Nanobody mutations against a DUF1858 protein

The target is a DUF1858 domain-containing protein from Desulfobacter: MTDKSENSSSTGAIEPGMTVLDIVSTYSATQEVFKRWDDKAGECICCNALFEPLETVSEKYNLDLSALVQELKKAADNCRNRINP

The starting nanobody, numbered sequentially rather than by an antibody scheme: EVQLQASGGGLVQAGGSLRLSCAASGRTSSIILMAWFRQAPGKEREFVTAILISMGSTSYTDSVKGRFTISRDNAKNTVYLEMNSLKPEDTAVYYCATLTDPSGGGRRIEEIFDYWGQGTQVTVSS

A model of the two together, with the target as the first chain:
């Protein structure tokens, strides 16, 4: 198991086992995705579940995990225009 | 580089309040997340609270929810920790830290943060 190709079939290094912090710290554009999903959760996901895996977030808030992962992957793909000072 | 200066610690009676400050200088535009950690004598350093700079979202460890508030002064590149209803268990050196480069590989929370301040002592007497 020395090959990481299982994670590279798409640009998303986003997996259900990653925490909210892992995701937002790696892909800044994903913060907007979580903000849109706060309405479905009934509270701020980044505030209340920052260190929780996405699997746990989906269970805690009764969210569609696959839809959330898909939106996060899409946002991560768009993160390429990040400006480094 | 980012330089962090934490201040505002001191001695306070249980039930009292303190306000800590963490001033950031250097390449502050690269800061993604600012956080407070604490380390009590003989204990491991633990996460206390964090603020996401772009969105202003805040997170707290359970033991401080409702008592501590993190806030940010955008004009000064400074975050604050307002600590109310202090308990002897809150006695620790408080550290501020930043995340600027998400390329860290470790899973431990403190390993994610790349710049650290020197810390400020908070002592809560009973």
């Amino acid at each position: 198991m020395t090959d990481k190709s299982e994670n590279s079939s798409s640009t998303g290094a986003i997996e259900p086992g990653m925490t909210v912090l892992d995701i937002v710290s790696t892909y800044s554009a994903t913060q907007e995705v979580f903000k849109r999903w706060d309405d479905k959760a009934g509270e701020c996901i980044c505030c209340n579940a920052l260190f929780e895996p996405l699997e746990t977030v989906s269970e805690k808030y009764n969210l569609d995990l696959s839809a959330l992962v898909q939106e996060l992957k899409k946002a991560a793909d768009n993160c390429r225009n990040r400006i480094n000072p | 580089e980012v330089q962090l200066q934490a201040s505002g610690g001191g001695l306070v009676q249980a039930g009292g309040s303190l306000r800590l400050s963490c001033a950031a200088s250097g390449r502050t535009s690269s800061i993604i997340l600012m956080a407070w950690f604490r380390q009590a004598p003989g204990k491991e350093r633990e996460f206390v609270t964090a603020i996401l700079i772009s969105m202003g979202s805040t997170s707290y460890t359970d033991s401080v929810k409702g008592r501590f508030t993190i806030s940010r002064d955008n004009a000064k590149n400074t975050v604050y920790l307002e600590m109310n209803s202090l308990k002897p268990e809150d006695t620790a050196v408080y550290y501020c830290a930043t995340l600027t480069d998400p390329s860290g590989g470790g899973r431990r929370i403190e390993e994610i943060f790349d710049y650290w301040g020197q810390g400020t002592q908070v002592t809560v007497s009973s």

All structures and changes in binding described here are computed predictions, not measurements.

Q: Trial 1 takes the starting nanobody as its template. What follows from Ser59→Gly in CDR2 and Pro102→Gly in CDR3?

A: Predicted affinity decreases. In the template, Ser59 hydrogen-bonds to the backbone of target Cys47 and packs against Cys47 and Leu50, while Pro102 rests on target Ser25 and Thr26. The variant has no reliable pose. Glycine removes both side chains and loosens the backbone, and either loss could matter.

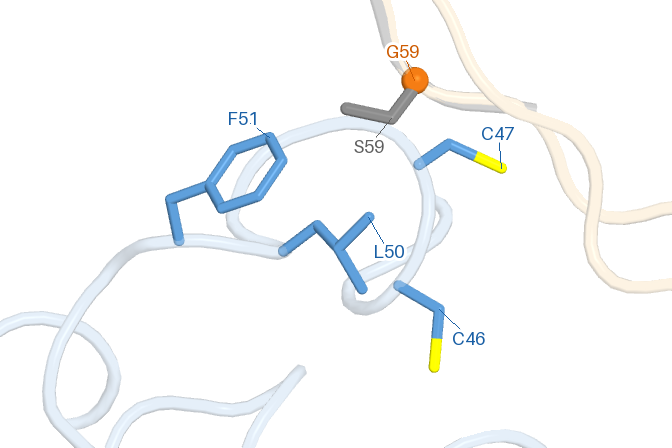
Ser59→Gly near target Cys47 and Leu50, overlaid on the template's pose, with the old side chain gray, the new orange and target residues blue. Dashes in these pictures mark polar contacts in a single prediction; some don't hold up in repeat predictions, and the text doesn't count them.

Q: What do Arg27→Trp and Ile32→Trp, both in CDR1, do in trial 2?

A: They bring a large decrease in predicted affinity. Arg27 has no steady contact to lose, and Ile32 only grazes target Ser25. The tryptophan variant cannot be placed with confidence. Two bulky rings may crowd the loop or the interface.

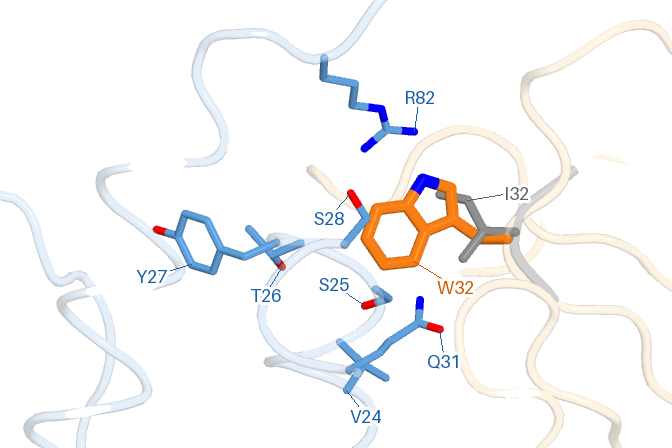
Ile32→Trp, overlaid on the template's pose, near target Val24, Ser25 and Thr26.

Q: Trial 3 makes Ser54→Asn in CDR2. How does it fare?

A: Predicted affinity is about the same, and the template stays. Serine hydrogen-bonds to target Gln31, whereas asparagine hardly reaches it. That bond apparently contributes little.

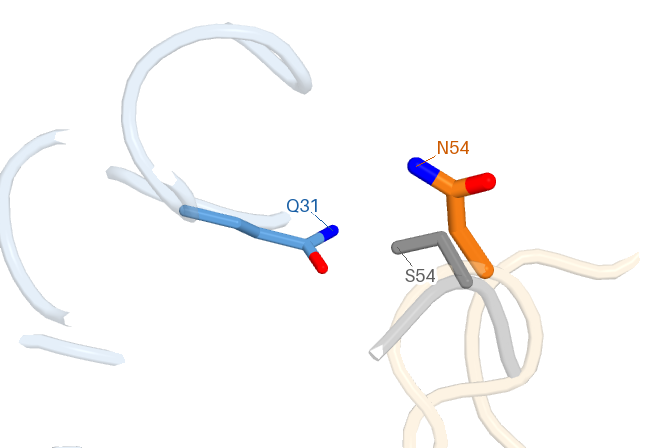
Ser54→Asn beside target Gln31.

Q: What happens in trial 4, with Arg27→Thr in CDR1 and Leu99→Asp in CDR3?

A: The pair lowers predicted affinity. Arg27 makes no lasting contact, but Leu99 packs against target Ser25, and the variant's pose is uncertain. Putting a charge where a hydrophobic side chain sat could be costly, though the mutations are not tested separately.

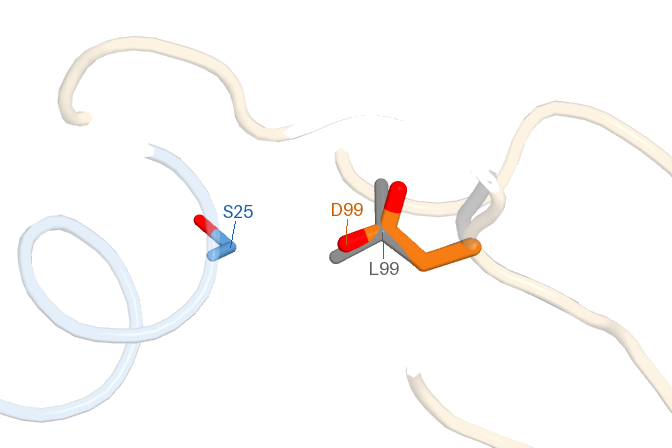
Leu99→Asp, overlaid on the template's pose, beside target Ser25.

Q: Trial 5 pairs Ser57→Asp with Ser59→Ala in CDR2. What is the effect?

A: Predicted affinity falls. Ser57 lightly touches target Cys44, Cys46 and Cys47, and Ser59 bonds to the Cys47 backbone. No dependable pose emerges for the variant. Alanine lacks the hydroxyl for such a bond, and aspartate may be unwelcome beside the cysteines.

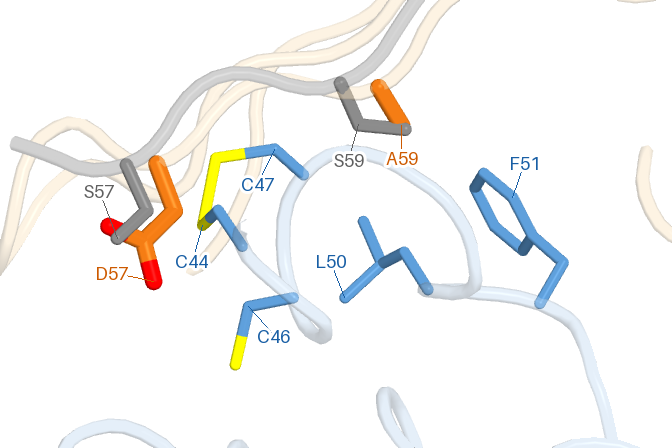
Ser57→Asp and Ser59→Ala near target Cys44, Cys46 and Cys47.

Q: And Ile32→Asp in CDR1 with Ile112→Tyr in CDR3, in trial 6?

A: The result is a decrease in predicted affinity. Ile32 brushes target Ser25 and Ile112 packs against target Leu21, while the variant's contacts cannot be trusted. A charge at one site or a larger, more polar ring at the other may fit poorly.

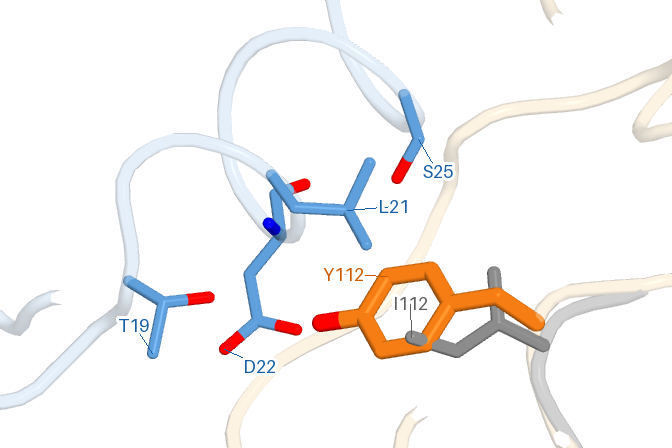
Ile112→Tyr, overlaid on the template's pose, near target Leu21 and Asp22.

Q: Trial 7 spans all three loops with Leu33→Ala, Thr58→Ala and Ile112→Leu. What comes of it?

A: Predicted affinity decreases. In the template, Leu33 grazes target Leu21, Thr58 grazes Cys46 and Cys47, and Ile112 sits against Leu21. The variant finds no convincing pose. Shortening Leu33 removes the most hydrophobic bulk, which makes it a suspect, but all three change together.

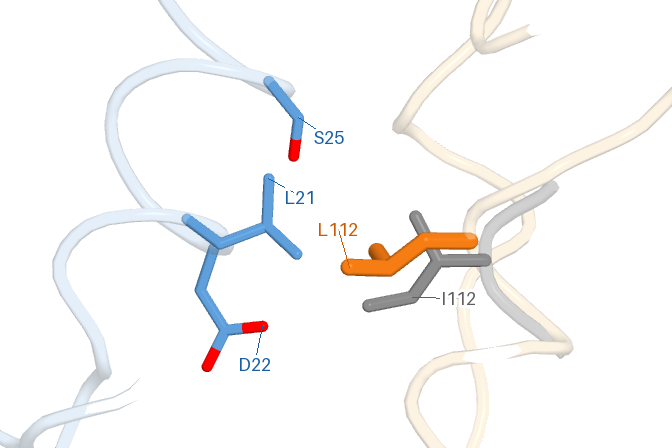
Ile112→Leu, overlaid on the template's pose, near target Leu21.

Q: How does trial 8 turn out, with Ile32→Trp in CDR1, Ser59→Met in CDR2 and Ile109→Tyr in CDR3?

A: Predicted affinity drops sharply. The original residues lie against target Ser25, Cys47 and Phe51, respectively, and the variant's placement is unresolved. Every replacement is larger, so crowding is plausible, and methionine cannot reproduce serine's hydroxyl bond.

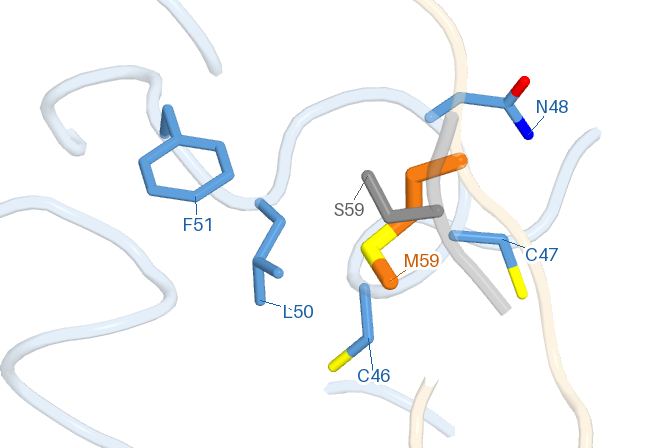
Ser59→Met near target Cys47, Leu50 and Phe51.

Q: Trial 9 makes only Leu99→Ile in CDR3. What does that do?

A: It decreases predicted affinity. Leucine packs against target Ser25, but the isoleucine variant has no well-defined pose. The two residues are equal in size and similarly hydrophobic, so shape probably matters: isoleucine branches closer to the backbone.

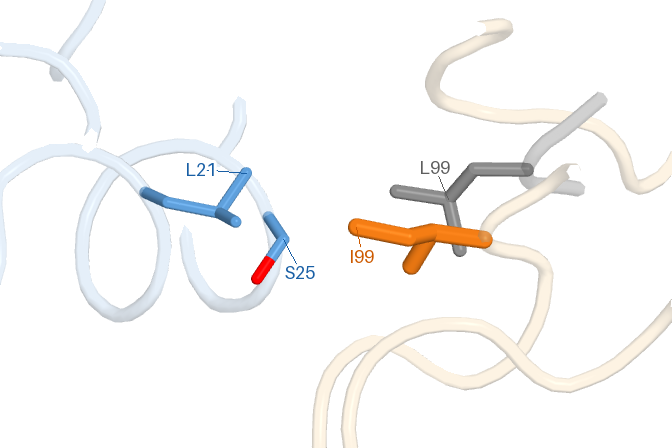
Leu99→Ile near target Leu21 and Ser25.

Q: What if Leu99→Ile is joined by Ser29→Tyr in CDR1, as in trial 10?

A: Predicted affinity falls far below the template's. Leu99's packing on target Ser25 is again at stake, and the pose is again uncertain. The loss exceeds that from Ile99 alone, which suggests Tyr29 adds a cost. Ser29 has no steady target contact, so the contacts do not explain why.

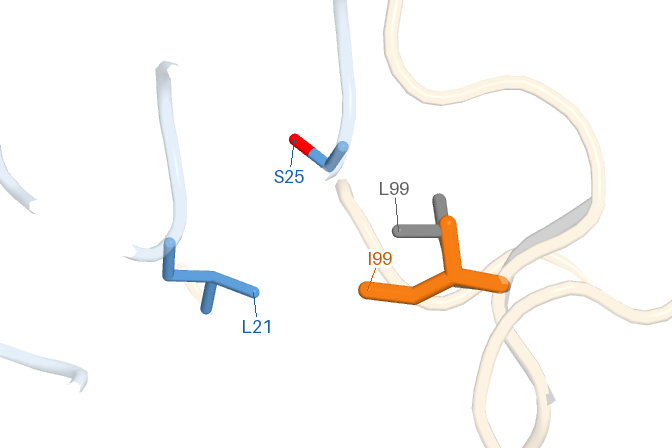
Leu99→Ile, overlaid on the template's pose, near target Leu21 and Ser25.

Q: Trial 11 combines Ser29→Tyr in CDR1 with Ser59→Arg in CDR2. Where does that lead?

A: To a large decrease in predicted affinity. The variant cannot be positioned reliably. Long, charged arginine seems ill suited to the spot where serine meets target Cys47 and Leu50, but Tyr29, away from any steady contact, may share the blame.

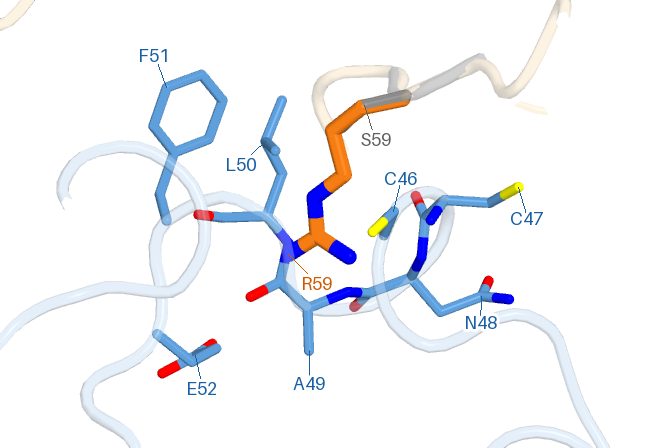
Ser59→Arg, overlaid on the template's pose, near target Cys47, Leu50 and Phe51.

Q: What does Gly106→Thr in CDR3 do in trial 12?

A: Predicted affinity increases, and this variant becomes the template. Neither glycine nor threonine holds a steady target contact here, but binder Leu33 gains packing against target Leu50. The effect is probably indirect: threonine allows fewer backbone conformations and may help CDR3 settle.

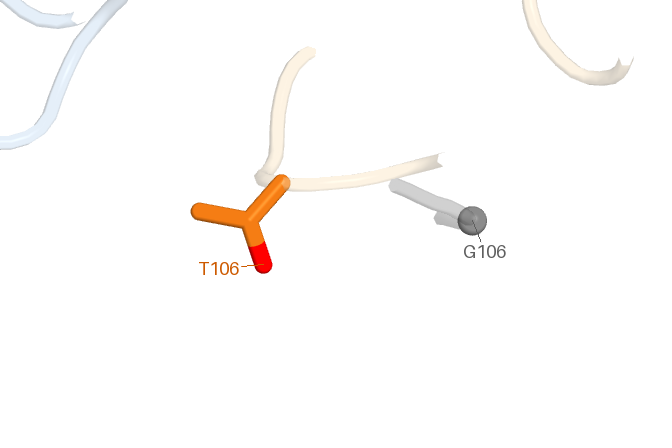
Gly106→Thr, with the old binder laid onto the new pose and no target residue close enough to draw.

Q: Trial 13 makes Leu33→Phe in CDR1, and Leu52→Phe and Ser59→Lys in CDR2. What is the outcome?

A: Predicted affinity decreases steeply. In the current template, Leu33 nestles against target Leu21, Leu50 and Phe51, Leu52 skims Leu21, Val24 and Leu50, and Ser59 bonds to the Cys47 backbone. The variant yields no trustworthy pose. Two rings may overfill this hydrophobic patch, and lysine brings length and charge to its edge.

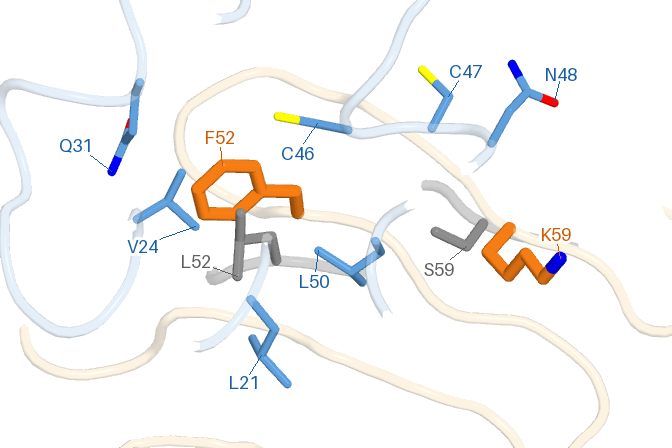
Ser59→Lys and Leu52→Phe near target Leu21, Val24, Cys47 and Leu50.

Q: What about Ser57→Tyr in CDR2 with Leu99→Trp in CDR3, in trial 14?

A: The decrease in predicted affinity is large. Ser57 just reaches target Cys46 and Cys47, and Leu99 now packs against target Leu21. With the variant's pose in doubt, its contacts are unknown, but either ring could be too big for its site.

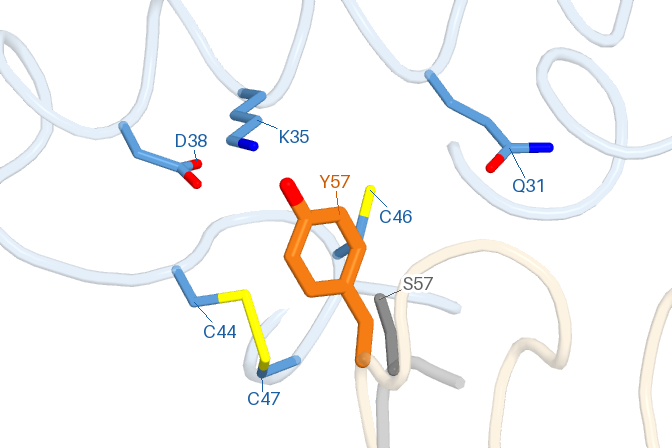
Ser57→Tyr near target Lys35, Cys46 and Cys47.

Q: Trial 15 makes Met55→Ile in CDR2. How does it compare with the template?

A: Predicted affinity is lower. Methionine lies against both target Gln31 and Cys46, while isoleucine keeps only Gln31. A long, flexible side chain seems to span this surface better than a short, branched one.

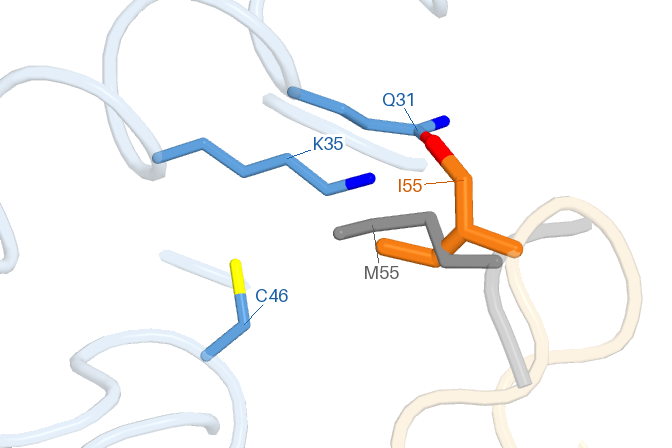
Met55→Ile near target Gln31, Lys35 and Cys46.

Q: What follows from Leu99→Tyr and Ser103→Gly, both in CDR3, in trial 16?

A: Predicted affinity rises, and both mutations enter the template. Tyr99 retains leucine's packing against target Leu21 and adds a hydrogen bond to target Asp22. Ser103 has no steady contact, whereas Gly103 just reaches Asp22. A ring tipped with a hydroxyl suits a hydrophobic residue next to an acidic one, and glycine may let the loop draw closer. Their separate shares are unknown.

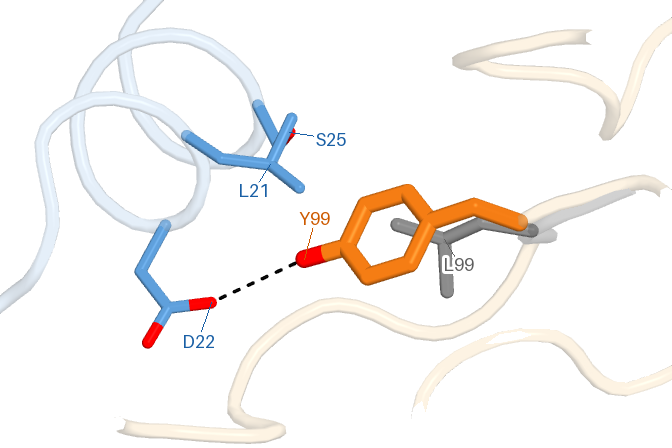
Leu99→Tyr near target Leu21, Asp22 and Ser25.

Q: Trial 17 makes Arg108→Pro and Ile112→Leu in CDR3. What happens?

A: Predicted affinity increases, and the template takes both. Position 108 has no steady contact before or after. Leu112 packs against target Phe51, as Ile112 does by this stage, and binder Phe113 loses its contact with that ring. These contacts do not explain the gain, though proline may stiffen the loop usefully.

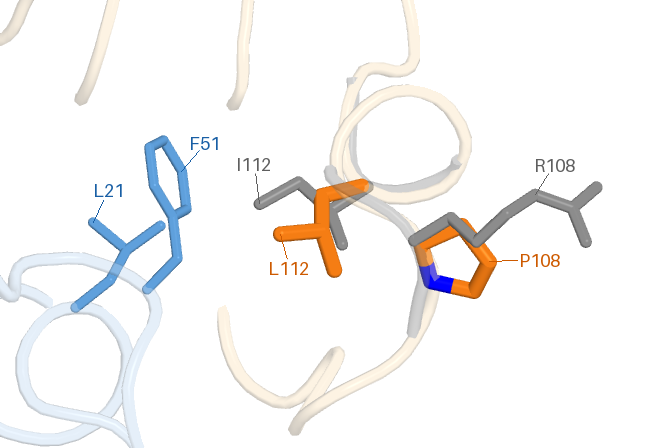
Ile112→Leu and Arg108→Pro, with target Leu21 and Phe51.

Q: What is the effect of Ser54→Tyr in CDR2, in trial 18?

A: Predicted affinity is essentially unchanged, so Ser54 stays. Tyrosine trades the hydrogen bond to target Gln31 for a glancing touch, and binder Tyr99 loses a hydrogen bond it has in this template to target Ser25. As with asparagine, position 54 appears tolerant.

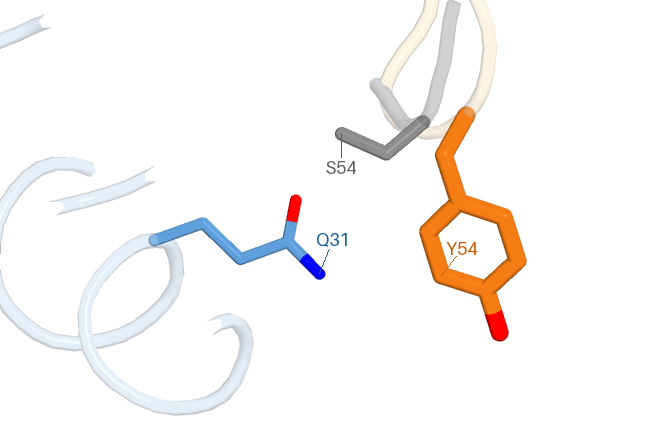
Ser54→Tyr beside target Gln31.

Q: Trial 19 makes Ile32→Leu in CDR1, Thr58→Ala in CDR2 and Asp101→Arg in CDR3. What results?

A: Predicted affinity increases, and all three are kept. Position 32 goes from packing against target Ser25 to grazing it, position 58 stays in slight contact with target Cys47, and position 101 has no steady contact either way. The contacts offer no explanation, and no single mutation can take the credit. Ala58 and Leu112 both appear in trial 7, so their acceptance here strengthens the suspicion of Leu33→Ala, although the template differs.

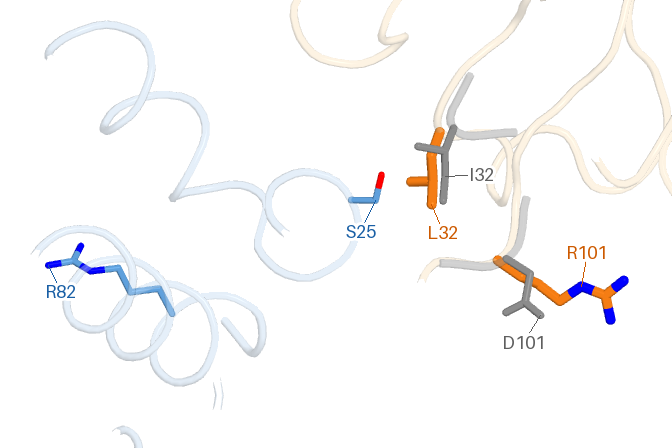
Ile32→Leu and Asp101→Arg, with target Ser25 and Arg82.

The best design is the one from trial 19: EVQLQASGGGLVQAGGSLRLSCAASGRTSSILLMAWFRQAPGKEREFVTAILISMGSASYTDSVKGRFTISRDNAKNTVYLEMNSLKPEDTAVYYCATYTRPGGGTRPIEELFDYWGQGTQVTVSS

It carries Ile32→Leu, Thr58→Ala, Leu99→Tyr, Asp101→Arg, Ser103→Gly, Gly106→Thr, Arg108→Pro and Ile112→Leu. Its predicted affinity is far higher than the starting nanobody's, and its interface is modelled with confidence.

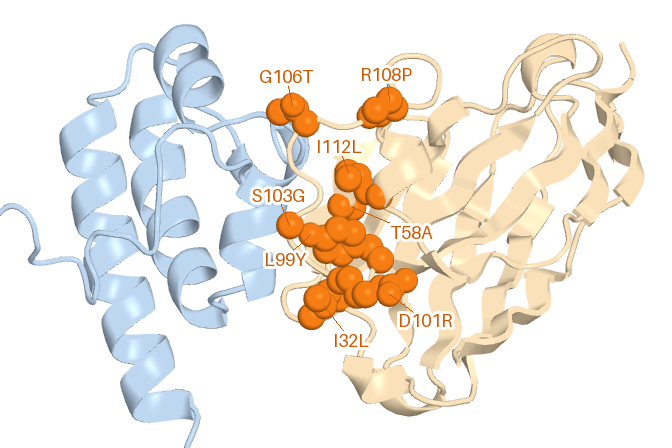
The final complex, with the target pale blue, the binder pale orange and side chains that differ from the start as orange spheres.

What does this target want from a binder? The predictions favor hydrophobic cover for its Leu21, Val24, Leu50 and Phe51. Binder Leu33 lies against Leu21, Leu50 and Phe51, and Leu52 against Val24 and Leu50. Framework Phe47 joins Ile109 and Leu112 around target Phe51, while Thr106 now rests on target Pro53.

Around the target's Asp22, the predictions favor hydrogen-bond donors. Binder Tyr99 bonds to it while packing against Leu21 and Ser25, and the backbones of Gly103, Gly104 and Gly105 bond to it too, with Pro102 against Ser25. In CDR2, they favor a small serine at 59, bonded to the backbone of target Cys46 and Cys47, and a flexible methionine at 55, now lying along target Gln31 and Lys35. Position 54 is more forgiving.

The clearest mutations to avoid are isoleucine at binder positions 55 and 99, each of which lowers predicted affinity alone. Replacing Ser59, resizing Leu33, or putting large rings at 29, 32, 52 or 57 also accompanies predicted losses, though only ever in combination with other mutations.